The target is an Hpt domain protein from Rhodobacterales, and the binder is a 72-residue minibinder.

Target sequence: MIDWARVRELQDEIGADDFGEIVEVFMEEVEAAIGALPDADKGSELEELMHLIKGCAWNLGFRELGKLCAAGEAAAEAGNGGSVDIDAVMQAFEAAQKVFTEGLQEQRVA

Starting binder sequence: SREEIRAIARKYIPLARELLEMAEADPKYAEAYPEGREILRLVVRLLSNTRRPPEYIEQLERMEERVIAKYA

Every structure, contact and binding effect described here comes out of a computer model; none of it has been measured at the bench.

Adding R37K/R41E to the binder should make binding weaker than in the starting design, which is the best design so far. Both positions sit on the binder's helix 2, facing acidic target residues. Arg37 forms salt bridges with target Glu21, Glu24 and Glu28, while Lys37 keeps only the one to Glu28. Arg41 lies against target Glu29, and Glu41 stays there with a matching negative charge. My inference is that the pair gives up charge attraction at both places, though the mutant can't say which edit costs more. The starting design stays in place.

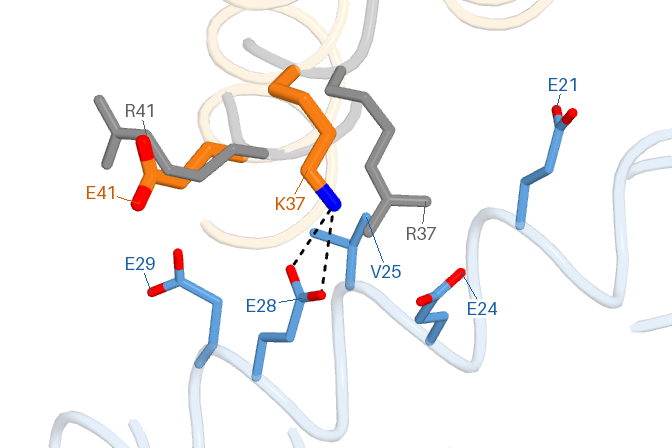
Close-up of R37K and R41E, with the old side chains in gray, the new ones in orange and target residues Glu21, Glu24, Val25, Glu28 and Glu29 in blue. Here and below, any dashes link polar atoms that lie close in one sampled model; only those that persist from model to model count as bonds in the text.

The V44I/L47Q mutation compromises predicted affinity for the target. In the best design so far, still the start, Val44 on helix 2 nestles against target Val25, Phe26 and Glu29. Ile44 keeps the first two and loses Glu29. Leu47, one turn further along, gives a backbone hydrogen bond to target Asn59; Gln47 is left with only a glancing approach to Phe26 and Asn59. Contacts thin out elsewhere too, including the salt bridge from binder Arg52 to target Glu48. The larger Ile may fit less well, and the polar Gln may suit Phe26 poorly, but the two edits are not separated. Neither is kept.

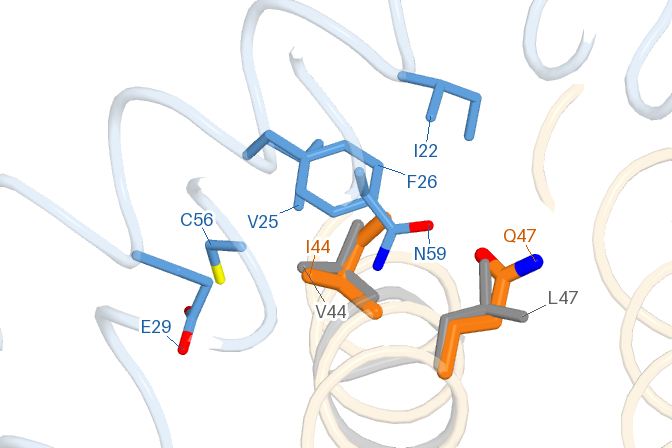
Close-up of V44I and L47Q beside target residues Ile22, Val25, Phe26, Glu29, Cys56 and Asn59.

The way I see it, R37H/S48L is a heavy loss for predicted binding against the best design so far. Arg37 again gives up its salt bridges to target Glu21, Glu24 and Glu28, this time to His, which is mostly uncharged at neutral pH. Ser48, near the end of helix 2, sits against target Gly55 and Cys56, and Leu48 is much bulkier. The model finds no placement it trusts for this mutant, so there are no new contacts to read. Lost charge and added bulk are both plausible causes. The start remains the design to beat.

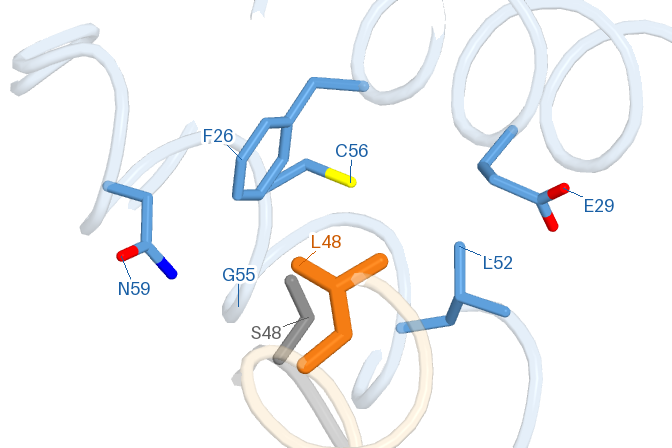
Close-up of S48L beside target residues Phe26, Glu29, Leu52, Gly55, Cys56 and Asn59.

Adding R45Q/N49F to the binder should make binding weaker. Arg45 on helix 2 has a salt bridge to target Glu29, which Gln45 replaces with a hydrogen bond. Asn49, in the loop after helix 2, rests on target His51. Phe49 instead packs against target Trp58 and reaches His51 only through a backbone hydrogen bond. Contacts by binder Arg17 and Leu40 also drop away. A large aromatic in place of a small polar side chain may disturb the loop, but the weaker charge pairing at 45 could contribute as well. Both edits are dropped, and the best design so far is unchanged.

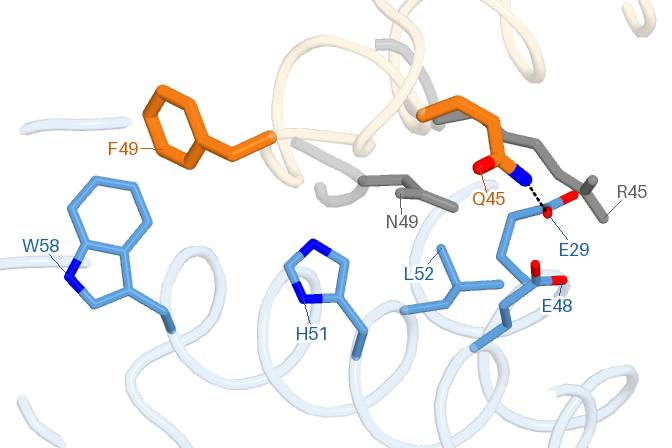
Close-up of R45Q and N49F beside target residues Glu29, Glu48, His51, Leu52 and Trp58.

The L47T/N49L mutation compromises predicted affinity for the target, again compared with the start. Thr47 keeps the backbone hydrogen bond to target Asn59 that Leu47 makes. Leu49 still packs on target His51, as Asn49 does, and adds target Leu52. On paper the edited positions lose nothing. The losses are elsewhere: binder Leu40 leaves target Glu21, and binder Arg51 no longer packs on target Glu47. These changes don't fully explain the result; perhaps the greasy Leu49 is a poor trade for a polar side chain beside His51. The mutant is set aside.

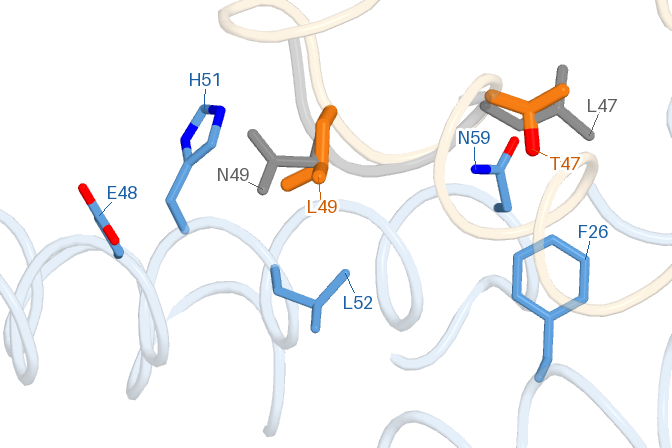
Close-up of L47T and N49L beside target residues Phe26, Glu48, His51, Leu52 and Asn59.

The way I see it, R41K/V44N is a large loss for predicted binding. In the best design so far, Arg41 lies against target Glu29, and Val44 fills in against target Val25, Phe26 and Glu29. Lys41 keeps the positive charge, whereas Asn44 puts a polar side chain where a hydrophobic one was. The mutant's pose is too uncertain to give reliable contacts. The likelier culprit is the polar Asn beside Val25 and Phe26, though the Lys edit travels with it and can't be cleared. The start carries on.

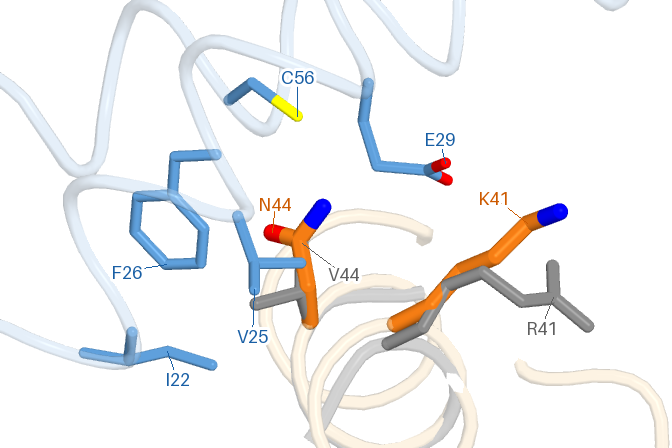
Close-up of R41K and V44N beside target residues Ile22, Val25, Phe26, Glu29 and Cys56.

Adding S48W/N49E to the binder should make binding much weaker than in the best design so far. Ser48 is a small residue against target Gly55 and Cys56, and Trp48 is the largest side chain there is. Next to it, Asn49 touches target His51, and Glu49 brings a negative charge to that spot. Once more the predicted complex doesn't settle, so the contacts are silent on what fails. Size at 48 is my first suspicion, with the new charge at 49 as an unresolved second. Neither edit goes forward.

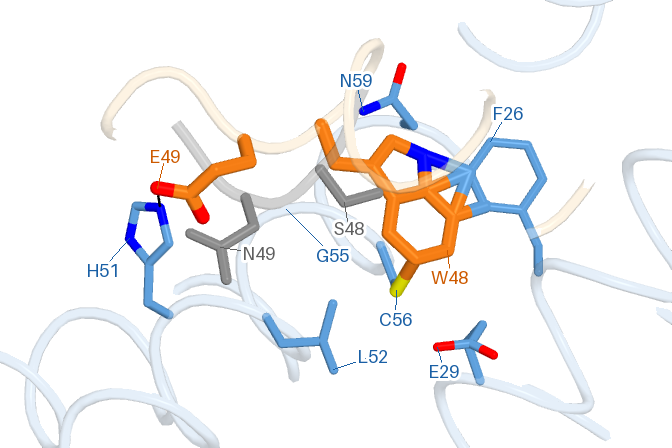
Close-up of S48W and N49E beside target residues Phe26, Glu29, His51, Leu52, Gly55, Cys56 and Asn59.

The R6V/A7V mutation boosts predicted affinity for the target, a plain step up from the start. Both residues are near the beginning of the binder's helix 1. Binder Arg6 makes only marginal contact with target Glu13, while Val6 packs against it. Position 7 has no steady contact with the target before or after. Nearby, binder Arg2 picks up a salt bridge to Glu13 and a hydrogen bond to target Asn59, although it also comes close to the target's own Arg6, a like charge. Removing the binder's Arg6 may leave Glu13 freer to pair with Arg2, but the contacts don't prove that this drives the gain. Both edits are carried forward in the new best design so far.

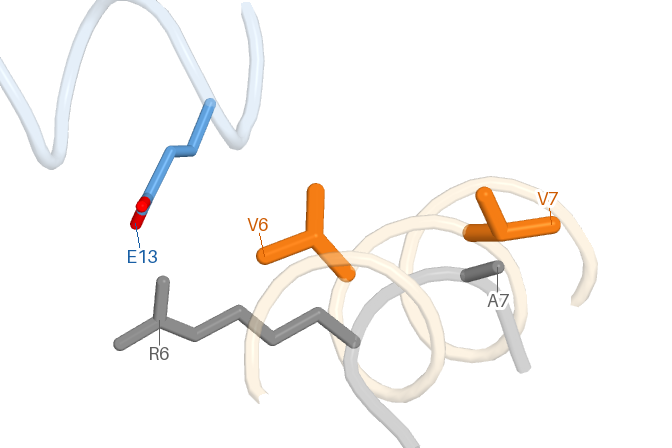
Close-up of R6V and A7V beside target residue Glu13.

The way I see it, I57T/I68R is a gain for predicted binding over the design carrying R6V/A7V. Both positions lie on helix 3 of the binder. Ile57 and Ile68 have no steady contact with the target, and neither do Thr57 and Arg68. Two hydrophobic side chains become polar or charged, yet the interface contacts don't explain why that helps. Both edits are kept, giving a new best design so far.

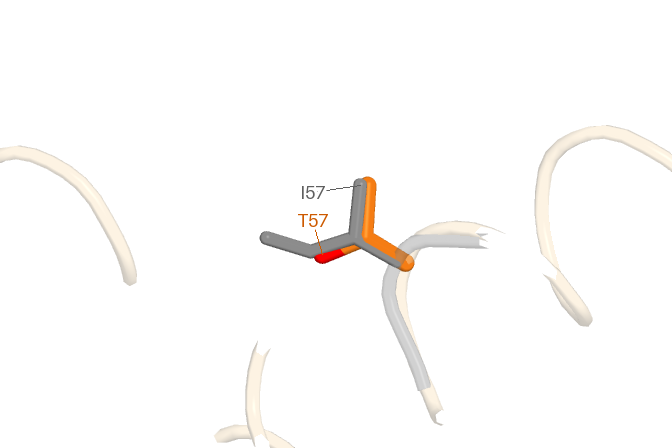
Close-up of I57T, with no target residue close enough to be drawn.

Adding R10A/R17M to the binder should make binding no different. On helix 1 of the best design so far, Arg10 uses its side chain to hydrogen-bond the backbone of target Glu13, and Ala10 has no steady contact at all. One face further along the helix, Arg17 has a salt bridge with target Asp18. Met17 trades it for packing against Asp18 and Glu21, and binder Leu20 and Leu40 each gain a contact. That new packing may offset the lost polar contacts. With no predicted advantage, the mutant isn't adopted.

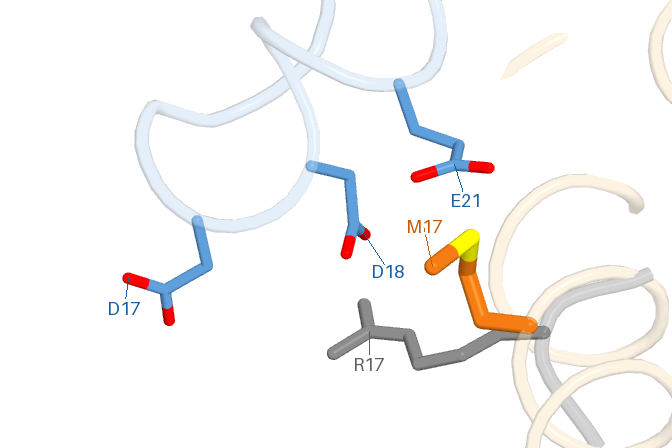
Close-up of R17M beside target residues Asp17, Asp18 and Glu21.

The I5V/P53V mutation boosts predicted affinity for the target relative to the best design so far. Ile5 is on helix 1 and Pro53 at the start of helix 3. Neither has a steady target contact, and the two Val replacements have none either. The one listed change is a loss, the backbone hydrogen bond from binder Thr50 to target His51. The contacts therefore offer no reason for the gain, and the two edits can't be ranked against each other. Both join the four already carried.

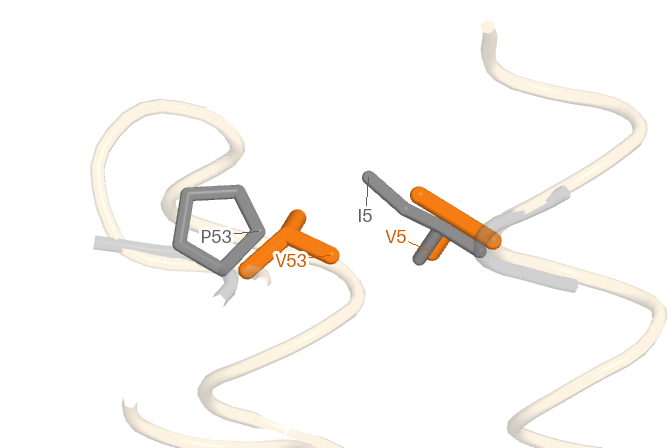
Close-up of I5V and P53V, with no target residue close enough to be drawn.

The way I see it, R37A/L47Q is a severe loss for predicted binding against this updated best. Arg37 still has salt bridges to target Glu21, Glu24 and Glu28, and Ala37 reaches none of them. Leu47 now packs on target Phe26 as well as giving its backbone hydrogen bond to Asn59, and here Gln47 retains both contacts. That points toward the missing charge at 37 as the main cost, though the edits come as a pair. The best design so far stands.

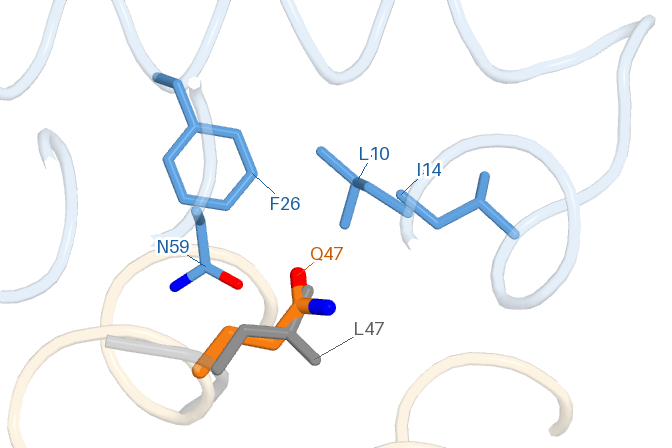
Close-up of L47Q beside target residues Leu10, Ile14, Phe26 and Asn59.

Adding R2D/I13V to the binder should make binding no different. Arg2, at the start of helix 1, has the salt bridge to target Glu13 and the hydrogen bond to target Asn59, and Asp2 has no steady contact. Ile13, mid-helix, packs on target Ile14, Asp18 and Ile22, while the smaller Val13 holds only Asp18. Binder Arg10 gains a hydrogen bond to the backbone of target Asp12, which may repay a little. Contacts are lost at both edits without a predicted penalty, so this end of the interface looks forgiving. The edits are not carried.

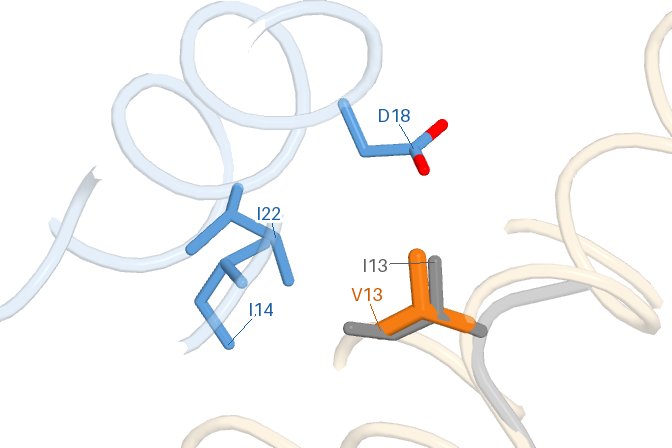
Close-up of I13V beside target residues Ile14, Asp18 and Ile22.

The R37L/R41I mutation severely compromises predicted affinity for the target. In the best design so far, Arg37 pairs with target Glu21, Glu24 and Glu28, and Arg41 lies against Glu29. Leu37 and Ile41 remove two positive charges from a strongly acidic stretch. The model has no confidence in where this mutant sits, so the cause is inferred from charge alone, and the split between the two edits is unknown. Both arginines stay.

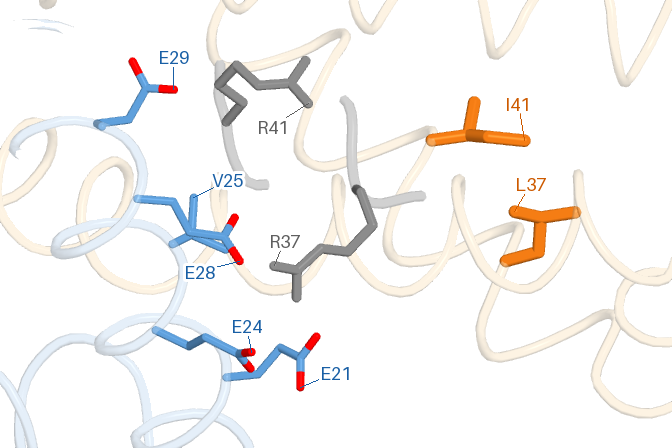
Close-up of R37L and R41I, with the variant laid onto the earlier design's pose beside target residues Glu21, Glu24, Val25, Glu28 and Glu29.

The way I see it, R10L/R45N is a non-event for predicted binding. Arg10 hydrogen-bonds the backbone of target Glu13 and Ile14, and Leu10 packs on Ile14 instead. Arg45 loses its salt bridge to target Glu29, but Asn45 keeps a hydrogen bond to it. Binder Thr50 also regains hydrogen bonds to target His51. These substitute contacts may be enough to balance the losses. The best design so far keeps Arg at both positions.

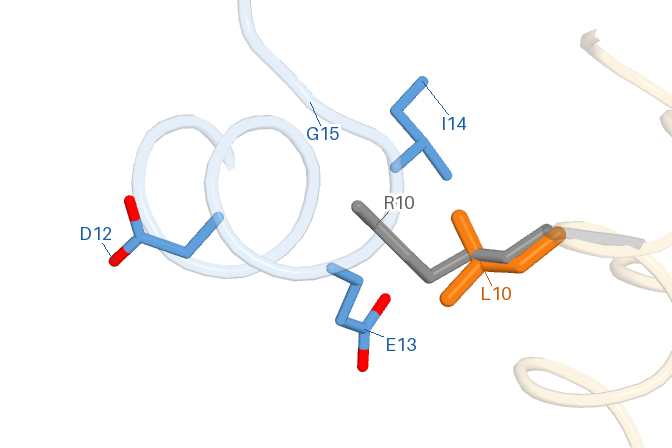
Close-up of R10L beside target residues Asp12, Glu13, Ile14 and Gly15.

Adding R2K/S48T to the binder should make binding much weaker than in the best design so far. Lys2 keeps the positive charge and has salt bridges to target Glu9 and Glu13, but not Arg2's hydrogen bond to Asn59. Thr48 still touches target Gly55 and Cys56 and adds Phe26. Elsewhere, binder Arg37 loses its salt bridge to target Glu21, and binder Asn49 its hydrogen bond to His51. The extra bulk at 48 may shift these neighbors, but that is an inference from a paired mutant. Neither edit is adopted.

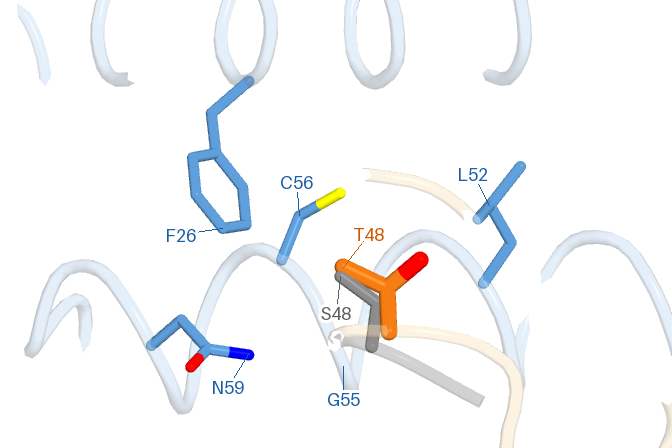
Close-up of S48T beside target residues Phe26, Leu52, Gly55, Cys56 and Asn59.

The overall best is therefore the start plus R6V/A7V, I57T/I68R and I5V/P53V, and it is predicted to bind far better than the starting design.

Final binder sequence: SREEVVVIARKYIPLARELLEMAEADPKYAEAYPEGREILRLVVRLLSNTRRVPEYTEQLERMEERVRAKYA

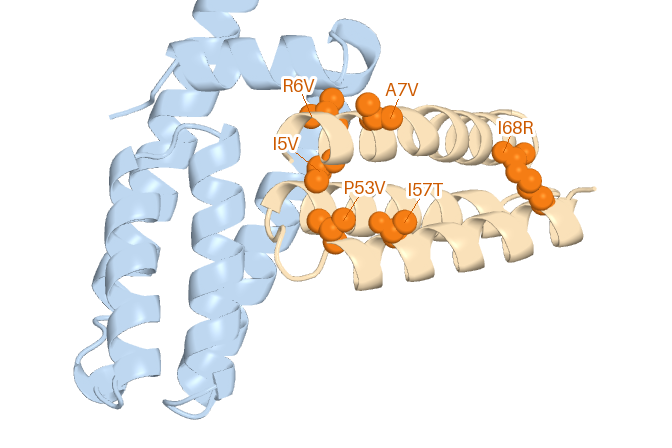
The whole final complex, with the target in pale blue, the binder in pale orange and the side chains that differ from the start as orange spheres.

What the predictions favor for this target is a helix 2 that brings positive charge to its acidic surface. Position 37 is the clearest case: Arg spans target Glu21, Glu24 and Glu28, and Lys, His, Ala and Leu all accompany losses, the mildest with Lys. Every one of those mutants carries a second edit, but the pattern is consistent. Arg also looks best kept at 41, near Glu29, although Glu, Lys and Ile were tried there only alongside other risky edits.

Between the charges, the target seems to want a modest hydrophobic side chain at 44, against Val25 and Phe26; Ile and Asn both accompany losses. Leu is the safe choice at 47, with less certainty, since Gln and Thr can keep its contacts. Position 48 calls for something small beside Gly55 and Cys56: Thr, Leu and Trp all appear in mutants predicted to be far weaker. At 49, Asn suits His51 better than Phe, Leu or Glu did in their pairs.

Helix 1 is more tolerant. Changes at 10, 13 and 17 carry no predicted cost in the pairs tried, and position 2 accepts Asp in one. Position 45 is ambiguous, as Asn is tolerated in one pair and Gln sits in a losing one. The gains come from Val at 5, 6, 7 and 53, Thr at 57 and Arg at 68, and of these only Val6 touches the target. So the predictions favor guarding the helix 2 contacts, avoiding lost charge at 37 and added bulk at 48, and looking for improvement away from the interface core, even where the contacts can't say why it works.